The target is bacterial thioredoxin: MSDLIKHATEKTFEAEVLKSELPVLVDYWAPWCGPCKAIAPLLEEASRDYEGRIHVVKVDVQDHPEVAAKFGIRGIPTLMVFKNGEAVATKVGAVNKTQLTGFIDESI

The starting binder is an antibody Fv: VH: QVQLQQSGPRLVRPSQTLSLTCAISGDSVSDSVVEWSWIRQSPSRGLEWLGRTFYNNPWDDDYAVSVKSRITVNPDTSRNQFTLQLNSVTPEDTALYYCARGTYSSDFSSPYFDYWGQGTLVTVSS VL: QSALTQPASVSGSPGQSITISCTGTSSDGIFRDYVSWYQQHPDKAPKVLLYEATKRASGVSSRFSGSKSGNTASLTISGLQAEDQADYHCSSPGRDPLIVFGGGTKLTVL

Computed backbone of the complex, before any changes:
């Protein structure tokens, strides 16, 4: 697990996501979610490739369901980009690398 | 039509390895939008999920902690099947064993099991 | 013990409605929105009835419906028929094991 990717909790989400000076890519996931595991390597790669331009944050929705509910998460995996404390883009479902990089580039 | 056909021995001696096979027709074991699980059933424990394998560039697996040190679930693409190996069995492993396909809706990735094998009653005794 | 609690048995007469509960605990991290329900007749494999708490699997009669509230999901069978006599299992994702089953409920149709 990369030290570039942070795991936010209900208590740390505001500081790590909403008050971030960089755009934040948030991955909502759970341990039982097979497709969530499929995109994990892509997120590790993105955290390195976009270092200094975005932060990558993961939220375990099984441990922190209140965060998922607050942002209307109905399915996982879900990717969400935050800029200046606001959700500006959402992508539901697993993605390949081209889809992931396109989603990030379009949103930042 | 997806069908899961189980095979394997019905009697295994303590300390040996329980080995079961689940042959798949109507789908591929490498189908990237499903997962393949083993589930067992006994009167004292009910239904008990043991583990899964699924295609994830290339393969990934997850196992219940209670059996994690003894279990392996392996895909076999050439025969379109997947197997259960459970090492060092004891009489507590006596159960009716099922293989099952886990599937998802497009919006959720929590599996539900839409196809099951016929079940194999495995007795562990001397 | 099971992280999902079901009544051991329920009974009803033909034509009645019955409800089977499936209750998790907060310590197990169970999401009620992901509960699935299975029907199992004697000597048969389970058959999925509902998924995502309320959605019917393909080919399942509308007499089977699901609901959720708090940490409880419920299966309701309306217009009870003799062939509904079976065991009913709920299931939910968890952390360990990743898939949890309830203890099962035996439905008797009187």

The site surrounds thioredoxin's redox-active motif. The antibody gathers around target W32, reaches target P35 and R74 to I76 with CDR-H3, and forms salt bridges with target K37, D60 and D63. Binder residues are marked heavy or light and numbered sequentially along each chain. All structures and shifts in binding are computed, and none has been checked by experiment.

Problem: What does heavy S109G, in CDR-H3, do to the starting design?

Solution: Predicted affinity rises, and the change is kept. Glycine gives up serine's packing against target C33 and P35 but still hydrogen-bonds to the target I76 backbone, using its own backbone. New contacts elsewhere, including a salt bridge from light D33 to target R74, may explain the gain.

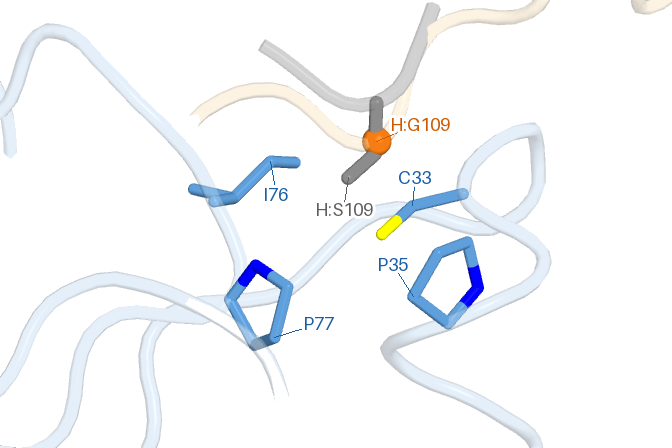
Heavy S109G is shown with the old side chain gray, the new residue orange, and target C33, P35 and I76 blue. The close-ups each come from a single predicted structure, whose polar contacts are dashed; a bond that most other predictions lack is treated as absent in the text.

Problem: What follows from adding heavy V33D in CDR-H1, with heavy S106E and F108W in CDR-H3?

Solution: The modelled interaction gets stronger, so all three carry forward. Neither new acid holds a steady target contact. The ring at heavy 108 moves from target R74 and G75 to P35 and G93, making it a plausible contributor, though this trial does not isolate it.

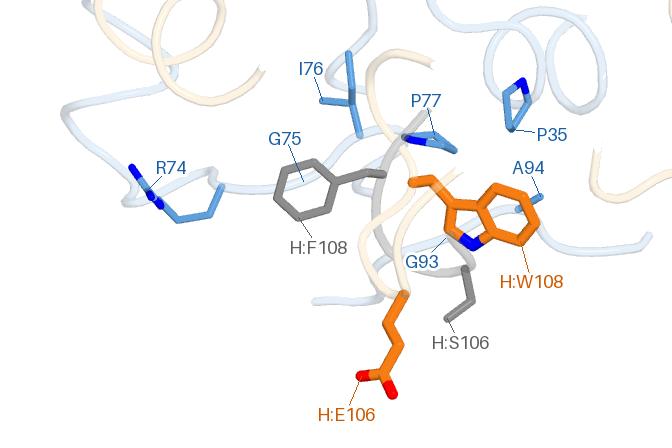
Heavy F108W and S106E appear with target P35, R74, G75 and G93.

Problem: How do heavy R52Y and N56M, both in CDR-H2, fare?

Solution: The pair is predicted to destabilize the complex and is dropped. Methionine lies against target A38 and A94, but tyrosine loses arginine's hydrogen bond to the target W32 backbone, and the binder shifts position. That bond may help anchor it.

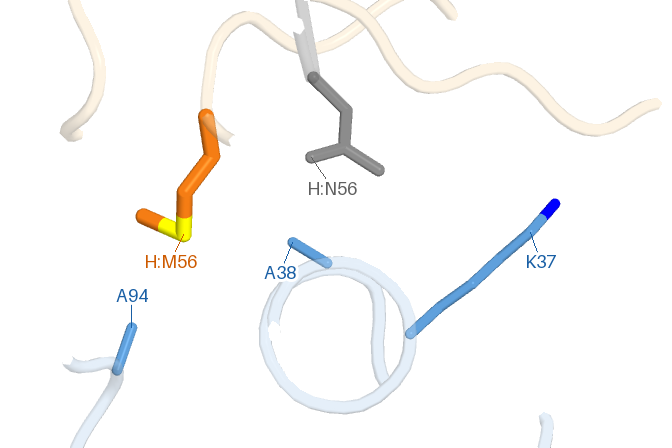
Heavy N56M is drawn with target K37, A38 and A94.

Problem: What about heavy D107T in CDR-H3 with light Y34L in CDR-L1?

Solution: Predicted affinity rises, and both are retained. Where aspartate only grazed the target, threonine makes a backbone-to-backbone hydrogen bond with target I76. Shedding a charge may let the loop settle closer. Leucine takes over tyrosine's packing against target W32.

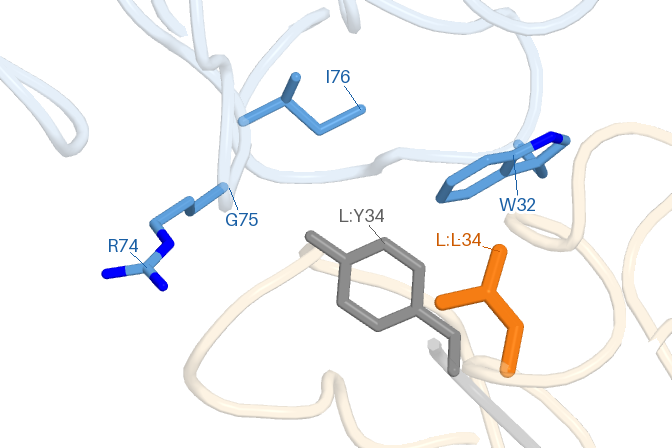
Light Y34L is shown with target W32 and R74.

Problem: What happens with heavy W108F plus light G94T in CDR-L3?

Solution: The modelled interaction gets weaker, and neither is kept. In the best design so far, heavy W108 rests against target W32 and R74 to I76, and phenylalanine touches the same residues. Light 94 only brushes the target either way. Light D28 loses contact with target P65, but the cause is unclear.

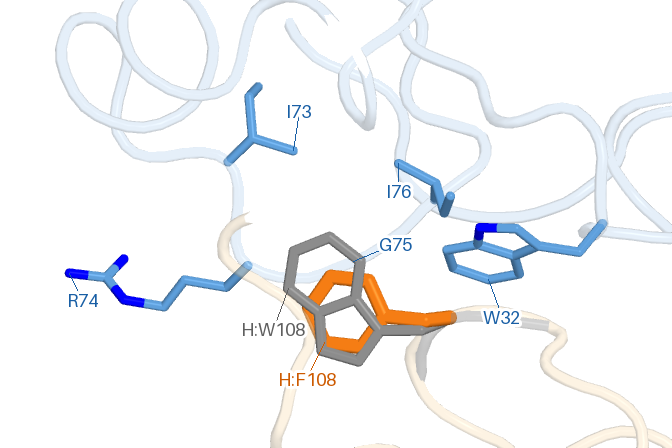
Heavy W108F appears with target W32 and I73 to I76.

Problem: And what does heavy W108F do alone?

Solution: Predicted affinity falls, so tryptophan stays. The contact partners are unchanged and do not explain the loss. The larger indole ring may simply cover this surface more fully.

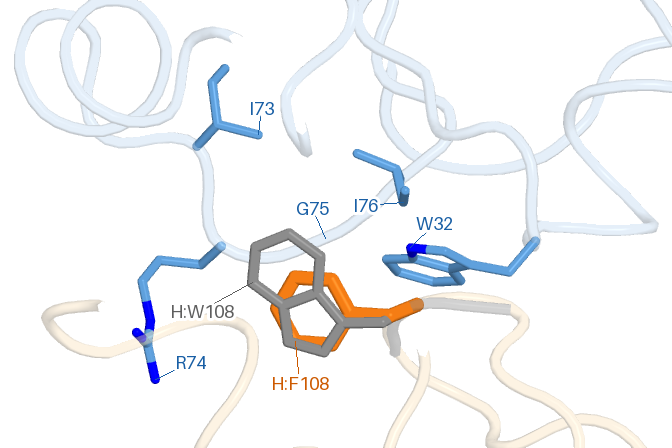
The single change heavy W108F is drawn with target W32, R74, G75 and I76.

Problem: How does the design respond to heavy F54I in CDR-H2, heavy Y104K in CDR-H3 and light R95Y in CDR-L3?

Solution: Predicted affinity falls sharply, and the set is discarded. Isoleucine loses the packing against target K37, while lysine keeps target P35 but loses G34. Tyrosine replaces the salt bridges to target D60 and D63 with hydrogen bonds and packing. Removing both heavy-chain rings may be costly, but the effects cannot be separated.

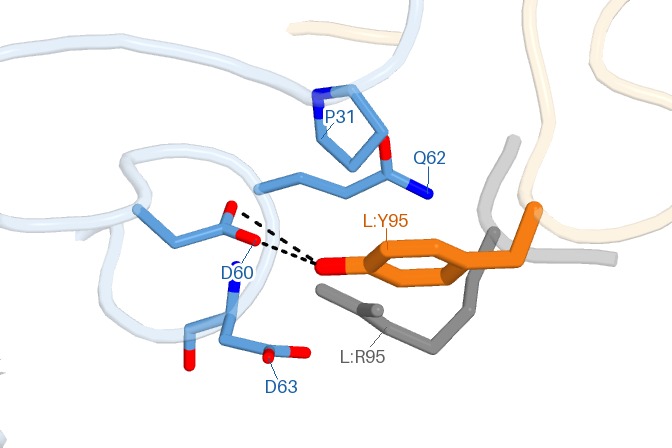
Light R95Y is shown with target P31, D60, Q62 and D63.

Problem: What results from heavy T107L and W108F with light L34Y?

Solution: Together they are predicted to destabilize the complex, and none is adopted. Leucine loses the backbone bond to target I76, and phenylalanine hardly reaches the target. New hydrogen bonds, from light Y34 to target R74 and heavy G109 to target I76, apparently fail to compensate.

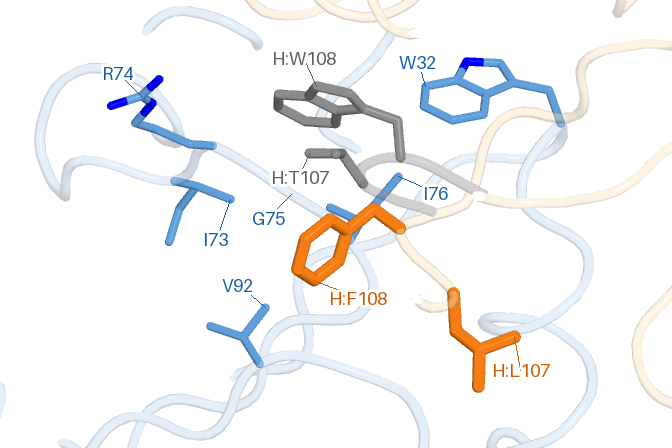
Heavy W108F and T107L appear with target W32 and I73 to I76.

Problem: What is the effect of pairing heavy N56M with heavy G109N?

Solution: The modelled interaction gets stronger, giving a new best design so far. Methionine trades a hydrogen bond to the target K37 backbone for packing across G34, P35 and A38, a nonpolar patch suited to it. Asparagine, replacing a loosely touching glycine, meets target P35 and bonds to the I76 backbone. The earlier loss with heavy N56M may therefore reflect its partner, heavy R52Y.

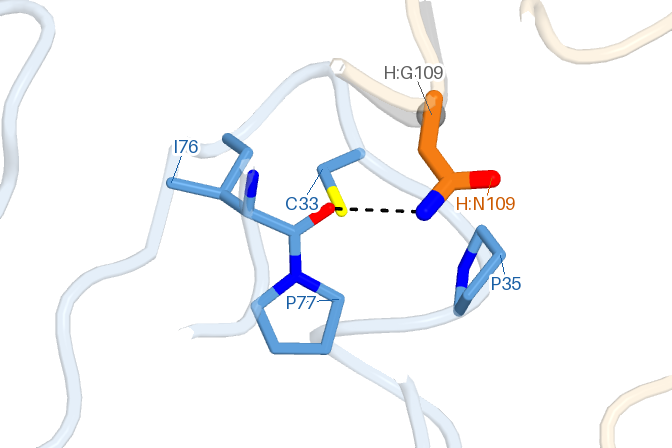
Heavy G109N is drawn with target C33, P35 and I76.

Problem: Where do heavy F54S and W108V lead?

Solution: Predicted affinity falls, and both rings stay. Serine loses contact with target K37. Valine touches target W32 but gives up tryptophan's coverage of I73 to I76 and its bond to the R74 backbone. Heavy R52 also loses its hydrogen bonds.

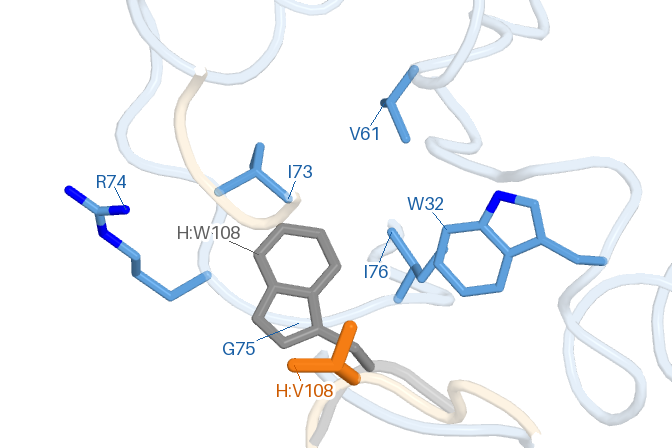
Heavy W108V is shown with target W32 and I73 to I76.

Problem: What comes of heavy S110A in CDR-H3 with light R95N?

Solution: Predicted affinity is about level, and neither is taken up. Alanine sits against target W32 as serine did. Asparagine gives up the salt bridges but touches target Q62 and hydrogen-bonds to D63, suggesting that the charge is replaceable.

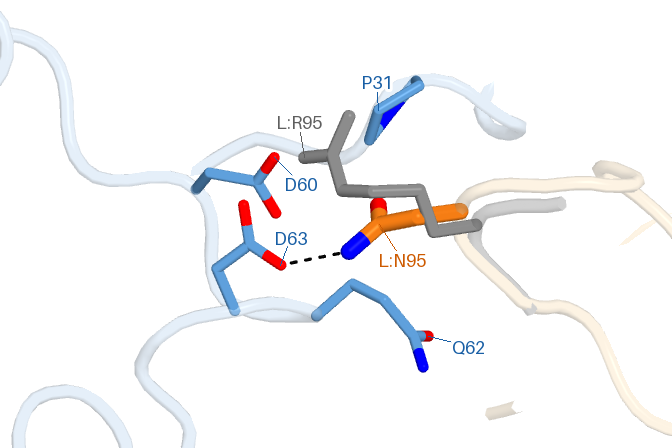
Light R95N appears with target D60, Q62 and D63.

Problem: How do heavy Y104F and the CDR-L3 changes light P93G and R95L compare with the best design so far?

Solution: The modelled interaction holds roughly steady, so the design is left as it is. Phenylalanine still covers target G34 and P35, suggesting that the hydroxyl is dispensable. Glycine loosens contact with target W32, while leucine substitutes packing against target Q62 and D63 for the salt bridges.

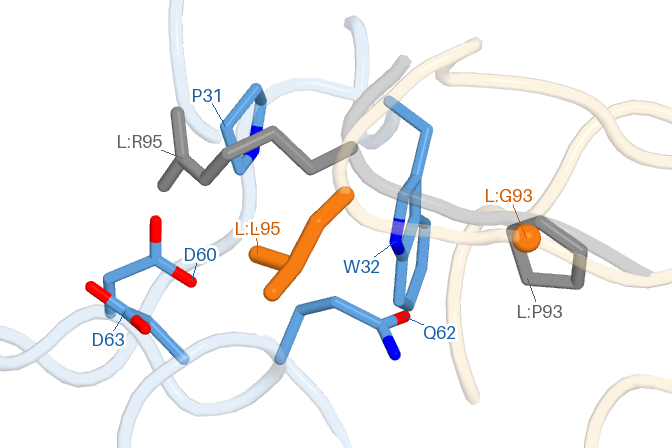
Light R95L and P93G are drawn with target W32, Q62 and D63.

Problem: What do heavy R52Q and W108N do alongside light I30W in CDR-L1?

Solution: They are predicted to destabilize the complex greatly and are rejected. Glutamine loses arginine's backbone bonds to target P31 and W32, asparagine only skims the surface heavy W108 covered, and heavy T107 loses its bond to target I76. The new light tryptophan spreads over target V61 and I73 to I76 without rescuing the set.

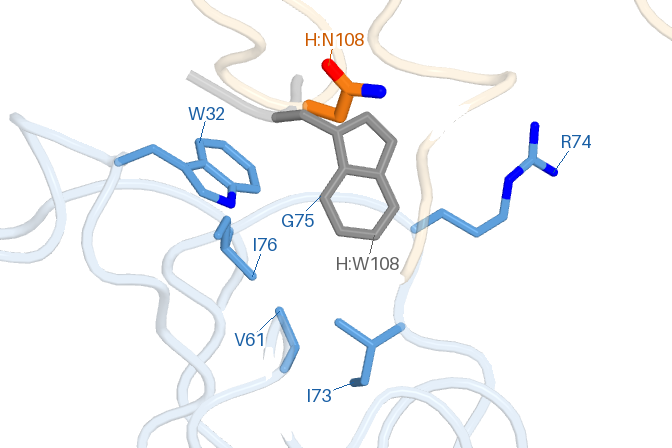
Heavy W108N is shown with target W32 and I73 to I76.

Problem: What happens with heavy M56T, heavy P111I in CDR-H3 and light D28N in CDR-L1?

Solution: Predicted affinity is essentially unchanged, and none carries forward. Threonine keeps only target A38 from methionine's patch, isoleucine replaces proline against target W32, and light 28 loses a marginal contact. Heavy F54 now reaches target G34, perhaps offsetting the lost packing.

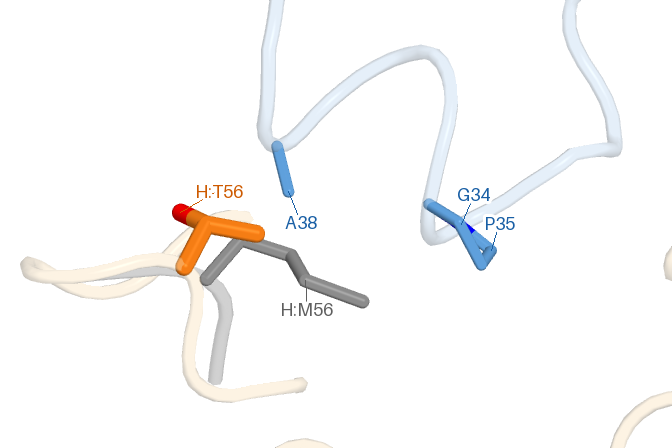
Heavy M56T appears with target G34, P35 and A38.

The best design overall comes from the ninth trial: VH: QVQLQQSGPRLVRPSQTLSLTCAISGDSVSDSDVEWSWIRQSPSRGLEWLGRTFYMNPWDDDYAVSVKSRITVNPDTSRNQFTLQLNSVTPEDTALYYCARGTYSETWNSPYFDYWGQGTLVTVSS VL: QSALTQPASVSGSPGQSITISCTGTSSDGIFRDLVSWYQQHPDKAPKVLLYEATKRASGVSSRFSGSKSGNTASLTISGLQAEDQADYHCSSPGRDPLIVFGGGTKLTVL

It carries heavy V33D, N56M, S106E, D107T, F108W and S109N, plus light Y34L. Its predicted affinity is far above that of the start, and its interface is modelled with confidence.

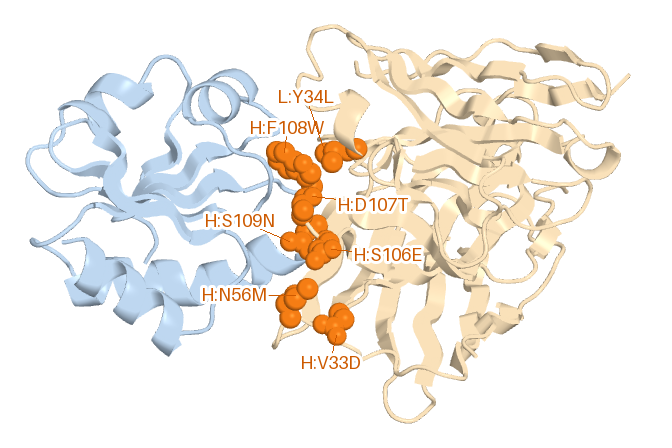
The whole final complex shows the target in pale blue, the binder in pale orange, and side chains that differ from the start as orange spheres.

The predictions favor a CDR-H3 that lies along target I73 to I76. The clearest preference is tryptophan at heavy 108, flanked in the best design by heavy T107 and N109, which hydrogen-bond to the target I76 backbone. Grouped changes also point to arginine at heavy 52 for the target P31 and W32 backbone, and to aromatic rings at heavy 54 and 104 for target G34, P35 and K37. Nonpolar side chains such as light L34 and L98 surround target W32, while heavy D60 and D62 pair with target K37, though these acids are never varied.

Heavy 56 appears to accept methionine or threonine, and light 95 arginine, asparagine or leucine. The predictions disfavor shrinking heavy W108, and combinations that remove heavy R52 or the rings at heavy 54 and 104.